# Designing a minibinder against a phasin domain-containing protein

The target is a phasin domain-containing protein from *Desulfosarcina*.

Target sequence: MDQKQMFKHMVDFNQVVFYNFFQALTLFQSQIERIANSAIDQADWIPDESLKAIELWDKSFKAACGHFRSNVDQSYEQIKKYFSG

Starting binder: SNGDADDDAEILALSFRAYELIQKILSGDASPGTLSEYFSVSREILKKAADRSPRAKKIYDDLQALL

Every structure and binding effect below is computed rather than measured, so read each as a prediction.

## The surface around target Met10

Step 1 puts alanine in place of Ile59, which lies in the binder's third helix against target His9 and Met10. In this binder, the edit is predicted to impair binding severely, so the starting sequence remains the working design. No reliable bound arrangement emerges, perhaps because a lone methyl group cannot fill the space isoleucine occupies.

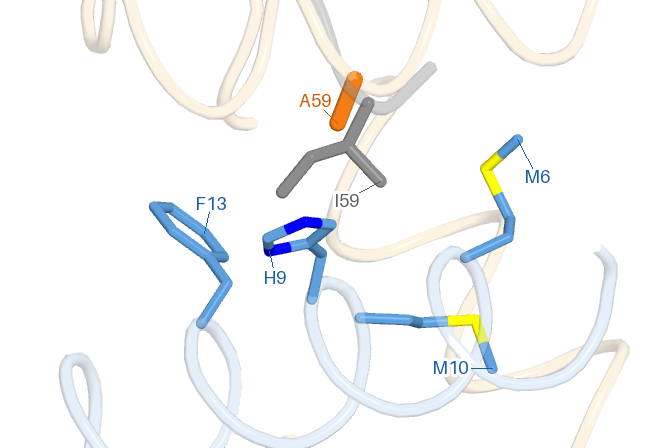
Alanine (orange) in place of Ile59 (gray), overlaid on the earlier pose, with target Met6, His9, Met10 and Phe13 (blue). Each close-up shows one of several predicted models, with close polar atoms joined by dashes; the text follows the consensus of the predictions, so the two can differ.

Step 2 puts alanine in place of Ser42, a second-helix residue that touches target Met10 and hydrogen-bonds to target Asn14. With this edit, the modeled complex is about as tight as before, and serine stays. Alanine keeps the methionine contact without the hydrogen bond, suggesting that serine's bond contributes little.

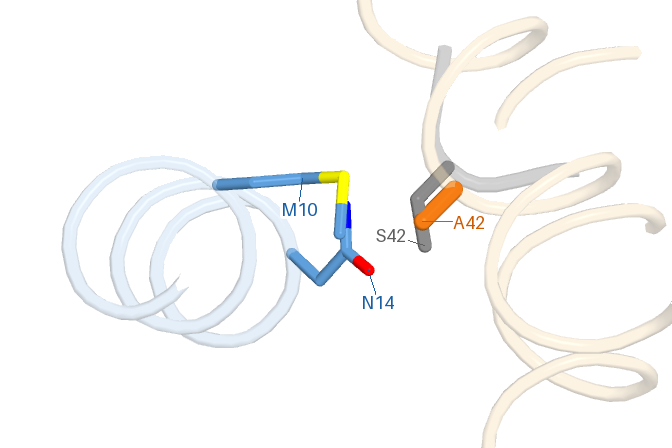
Alanine in place of Ser42, with target Met10 and Asn14.

Step 3 puts phenylalanine in place of first-helix Leu12, which touches target Phe21, and tyrosine in place of third-helix Leu63, which touches target Met6. Predicted association is favored, and this variant becomes the working design. Both positions keep their partners, while Phe12 adds target Val17 and Tyr63 adds target Met10. Elsewhere, binder Ile25 loses target Tyr82 and Ile59 loses target Met10. The rings probably bury more nonpolar surface, though their contributions cannot be separated.

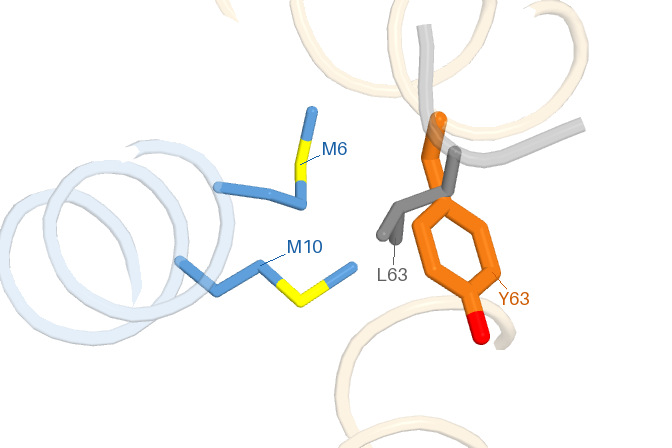
Tyrosine in place of Leu63, with target Met6 and Met10.

## The stretch from target Phe13 to Phe21

Step 4 puts isoleucine in place of both Phe12, which meets target Val17 and Phe21, and Phe16, which meets target Phe18, Phe21 and Phe68. The change is computed to be roughly neutral for binding and is not kept. Ile12 retains target Phe21, Ile16 only grazes target Phe18, and binder Tyr19 gains target Asn71. Neither ring seems essential in this setting.

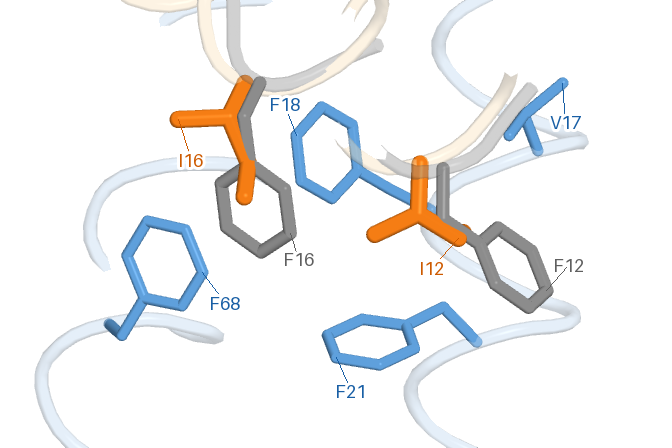
Isoleucine in place of Phe16 and Phe12, with target Val17, Phe18, Phe21 and Phe68.

Step 5 puts leucine in place of first-helix Ala18, which skims target Asn14 and Tyr76, and phenylalanine in place of third-helix Arg55, which rests on target Phe13. With both included, the binder is expected to fall far short of the working design, and they are dropped. Its placement becomes uncertain; either bulky replacement might crowd the interface.

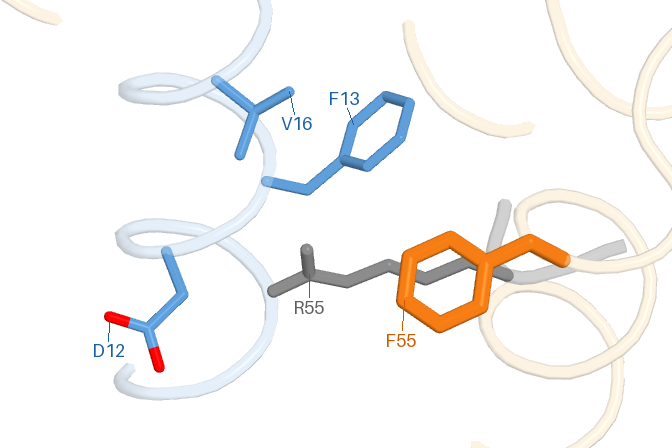
Phenylalanine in place of Arg55, overlaid on the earlier pose, with target Asp12, Phe13 and Val16.

Step 6 puts isoleucine in place of first-helix Ser15, beside target Phe18, and tyrosine in place of Ile59, now against target His9 and Phe13. Together they greatly impair predicted binding and are discarded. The model settles on no dependable complex. Position 59 may need a medium-sized side chain, although branching at position 15 could also be responsible.

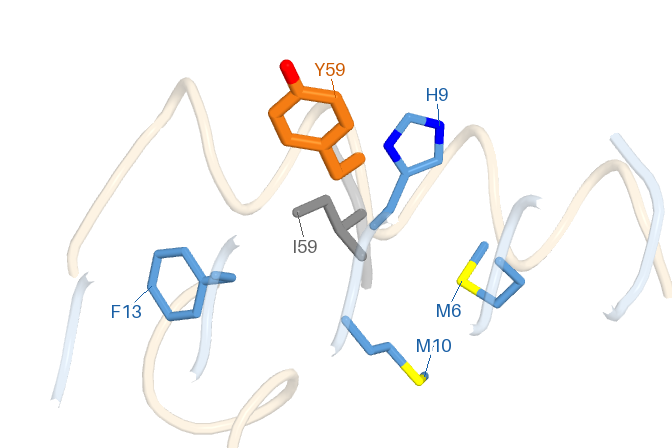
Tyrosine in place of Ile59, overlaid on the earlier pose, with target Met6, His9, Met10 and Phe13.

Step 7 again puts leucine in place of Ala18, near target Asn14 and Tyr76, now with alanine in place of Ser53, a loop residue brushing target Phe13. The modeled complex is weaker, and neither edit stays. Its geometry is unresolved. Both variants with Leu18 lose ground, hinting at limited room there, but neither tests it alone.

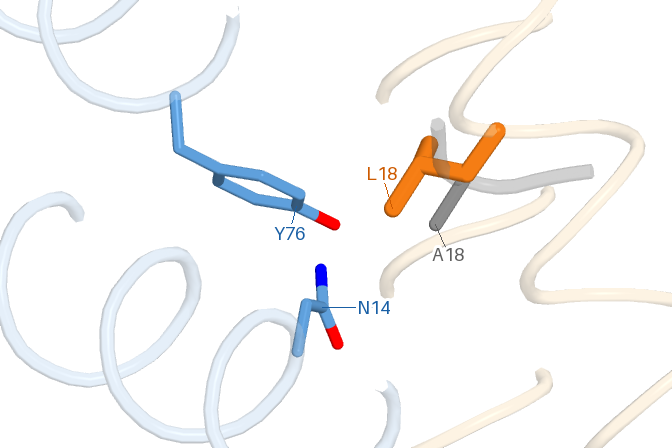
Leucine in place of Ala18, with target Asn14 and Tyr76.

## Nonpolar contacts along the binder's helices

Step 8 puts valine in place of first-helix Ile25, which touches target Ile79, and leucine in place of second-helix Phe39, which spans target Gln3, Met6, Phe7 and Met10. Predicted association is disfavored relative to the working design, which stands. Val25 keeps its partner and binder Tyr19 gains target Asn71, but Leu39 reaches only target Phe7. Losing the ring's broad coverage is a plausible cause, though it is not isolated.

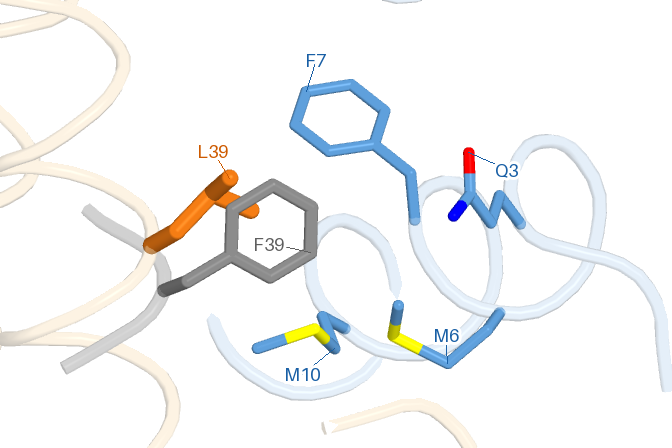
Leucine in place of Phe39, with target Gln3, Met6, Phe7 and Met10.

Step 9 puts phenylalanine in place of second-helix Leu46, set against target Met10 and Phe13, and leucine in place of third-helix Asp62, which scarcely reaches target Met1 and Met6. The change hurts predicted binding badly and is rejected. No trustworthy pose remains to explain why, though the ring may overfill leucine's space.

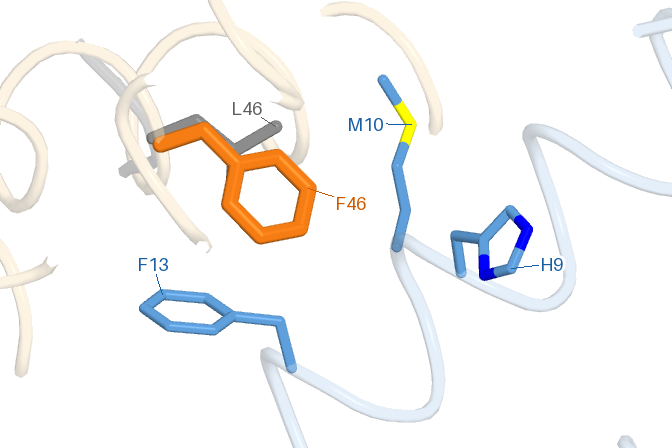
Phenylalanine in place of Leu46, overlaid on the earlier pose, with target His9, Met10 and Phe13.

Step 10 puts phenylalanine in place of first-helix Tyr19, which sits among target Phe18, Phe68, Val72 and Tyr76. With this edit, the binder is expected to track the working design closely, so tyrosine stays. Phe19 keeps those neighbors and adds target Asn71 and Ser75. The hydroxyl therefore appears dispensable, and extra contacts need not bring a gain.

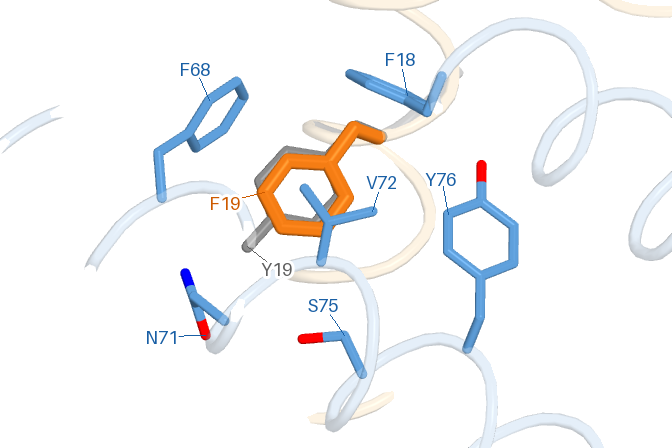
Phenylalanine in place of Tyr19, with target Phe18, Phe68, Asn71, Val72, Ser75 and Tyr76.

Step 11 puts leucine in place of first-helix Ile11, against target Val17, and isoleucine in place of third-helix Ala56, against target Phe13. Introduced together, they are predicted to impair binding sharply and are set aside. The binder cannot be placed with confidence. Isoleucine may be too large where alanine already meets the target's ring, but either edit could be at fault.

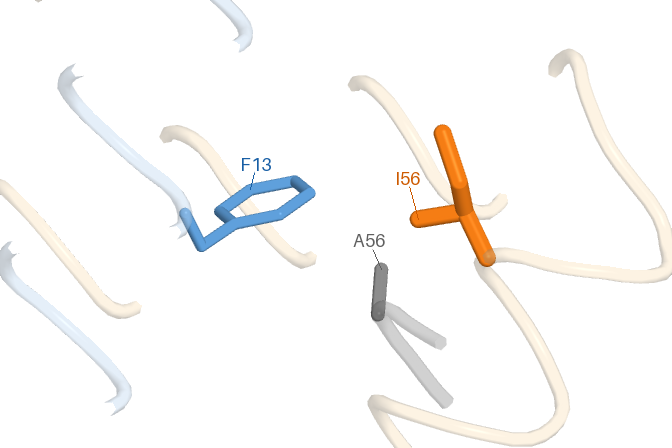
Isoleucine in place of Ala56, with target Phe13.

Step 12 puts methionine in place of first-helix Leu26, which contacts target Ser75, Gln78 and Ile79, and alanine in place of Tyr63, which covers target Met6 and Met10. The computed complex is much weaker, and both edits are dropped. No clear binding mode survives. Uncovering the target's methionines may be costly, as may the greater flexibility at position 26.

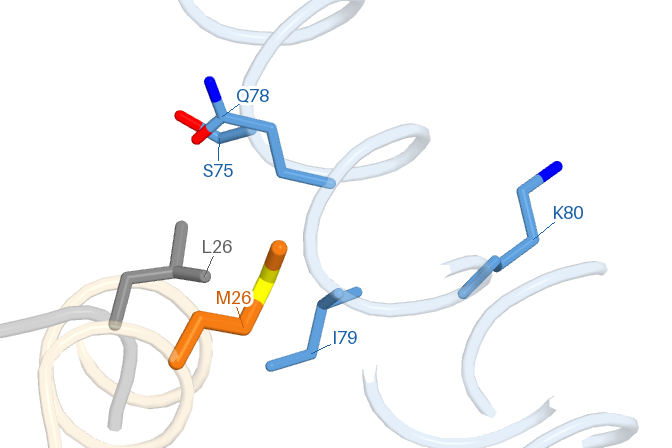
Methionine in place of Leu26, overlaid on the earlier pose, with target Ser75, Gln78, Ile79 and Lys80.

## The middle of the interface and its flanks

Step 13 puts asparagine in place of Ser15, against target Phe18, and glutamine in place of Arg55, against target Phe13. Predicted association is strongly favored, and both edits enter the working design. Asn15 hydrogen-bonds to the backbone and side chain of target Asn14 and nestles against target Val17 and Phe18, while Gln55 keeps arginine's partner. The new bonds probably matter, although neither edit is tested alone.

Neighboring contacts shift too. Binder Phe12 trades target Val17 for Phe18, and binder Phe16 leaves target Phe18 and Phe21. Binder Ile22 and Tyr38 gain target Phe7 and Met10, respectively.

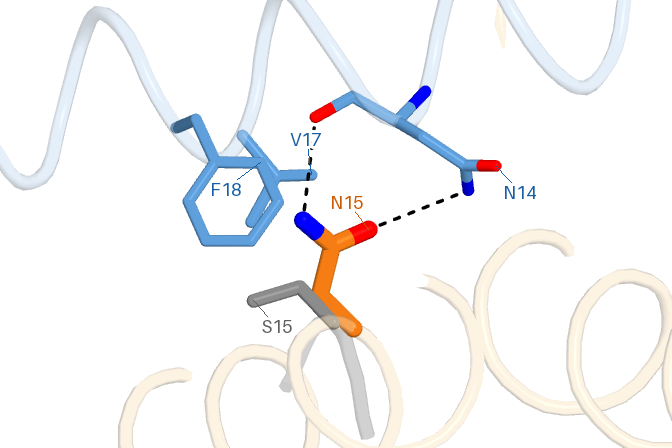
Asparagine in place of Ser15, with target Asn14, Val17 and Phe18.

Step 14 puts glutamine in place of Asn15, which bonds to target Asn14 and touches target Val17 and Phe18. The edit greatly hurts predicted binding, so asparagine stays. No convincing complex forms in the model. Glutamine carries the same amide one methylene farther out, which suggests that the site demands a precise reach.

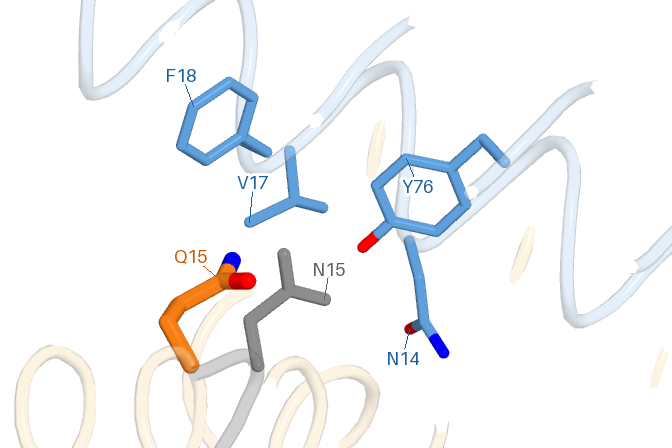
Glutamine in place of Asn15, with target Asn14, Val17, Phe18 and Tyr76.

Step 15 puts glutamine in place of Ser42, now touching only target Met10, and histidine in place of Ile59, now touching target His9. With this pair, the binder is expected to underperform the working design by a wide margin, and neither is kept. The pose is again uncertain. Every replacement of Ile59 so far accompanies a large loss, so glutamine may not be to blame.

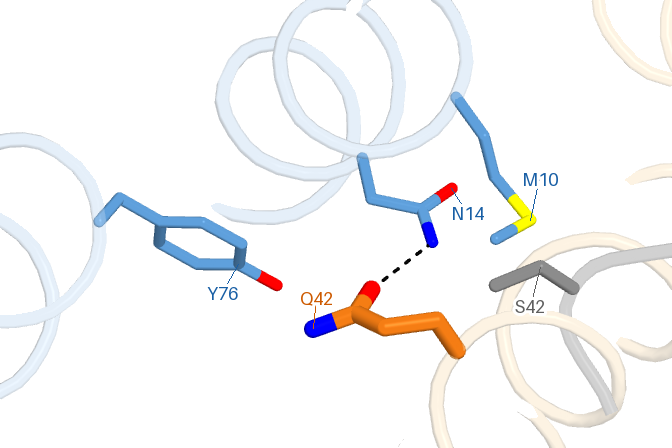
Glutamine in place of Ser42, with target Met10, Asn14 and Tyr76.

Step 16 puts tyrosine in place of Ile25, which lies against target Ile79. In this binder, the edit has essentially no predicted effect and is not adopted. Tyr25 keeps that contact, and binder Leu35 gains target Phe7. Valine also preserves the Ile79 contact, so position 25 seems to accommodate several sizes.

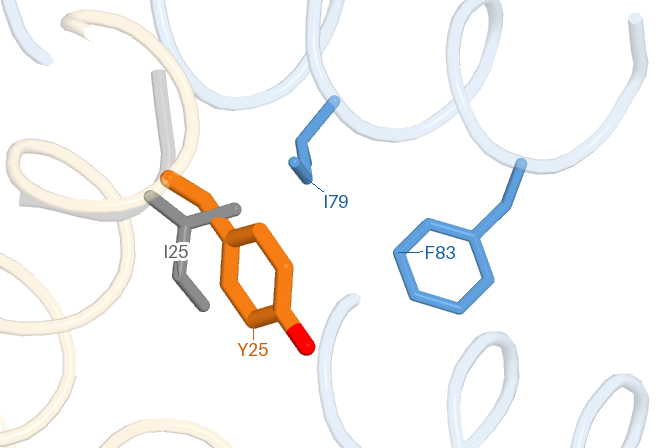
Tyrosine in place of Ile25, with target Ile79 and Phe83.

Step 17 puts asparagine in place of Ser42, beside target Met10. The modeled complex is tighter, and the edit joins the working design. Asn42 keeps the methionine contact and hydrogen-bonds to target Asn14, while binder Phe39 gains target Met6 and Asn15 loses target Phe18. Since serine's earlier bond seems expendable, the amide probably offers better bonding geometry or fuller packing.

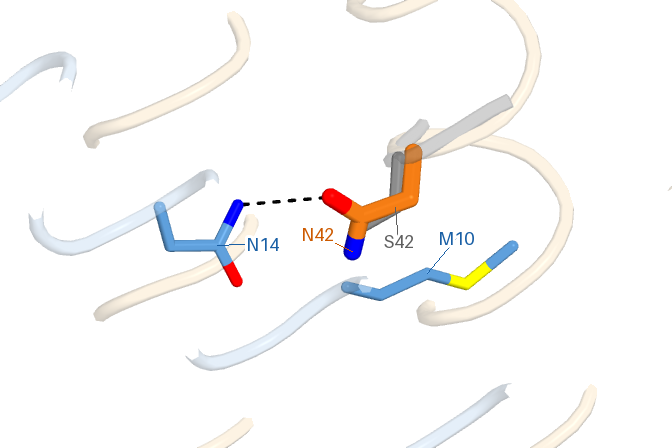
Asparagine in place of Ser42, with target Met10 and Asn14.

Step 18 puts isoleucine in place of Phe12, now among target Phe18, Phe21 and Phe68, and aspartate in place of Ser53, against target Phe13. Predicted association is strongly disfavored, and both edits are rejected. Ile12 holds only target Phe21, and Asp53 keeps serine's partner. Binder Phe16 regains target Phe18 and Phe21, but Ile11 leaves target Val17. Binder Asn15 returns to target Phe18 and loses its hydrogen bonds to target Asn14.

Ile12 is tolerated in step 4, before Asn15 is present, so the ring may now help position that asparagine. The new charge in the loop could also contribute.

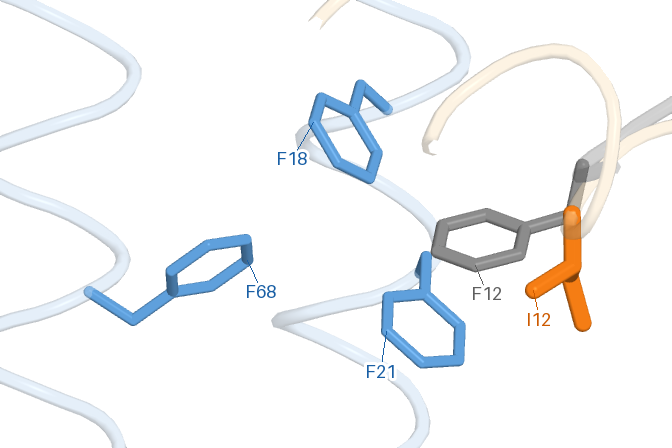
Isoleucine in place of Phe12, with target Phe18, Phe21 and Phe68.

## The whole interface

The best design comes from step 17 and carries Phe12, Asn15, Asn42, Gln55 and Tyr63. It is predicted to bind far better than the start, with a confidently modeled interface.

Final binder: SNGDADDDAEIFALNFRAYELIQKILSGDASPGTLSEYFSVNREILKKAADRSPQAKKIYDDYQALL

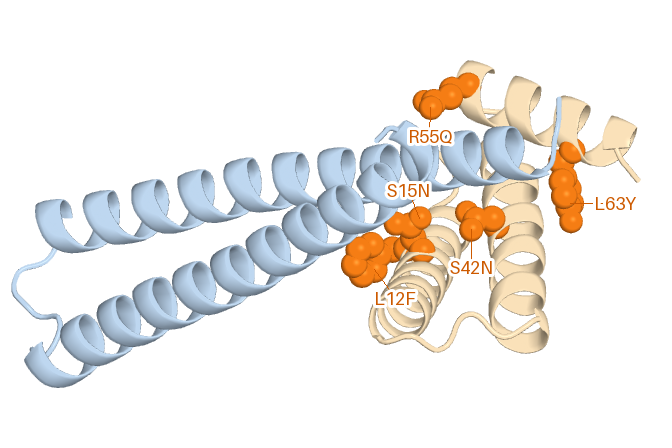
The final complex, with the target pale blue, the binder pale orange and side chains that differ from the start as orange spheres.

The predictions favor short amides around target Asn14, supplied by asparagines at binder positions 15 and 42 alongside a hydrogen bond from Tyr38. Around this polar center they favor aromatic packing: binder Phe12 against target Phe18, Phe21 and Phe68, and binder Phe39 and Tyr63 over target Met6 and Met10, though the evidence for these rings comes from paired edits. Position 19 accepts tyrosine or phenylalanine, position 25 accepts isoleucine or tyrosine, and position 59 is best left as isoleucine.

The clearest things to avoid are glutamine at binder position 15 and alanine at 59. Paired edits also caution, less firmly, against added bulk at 18, 46 and 56, phenylalanine at 55 and aspartate at 53.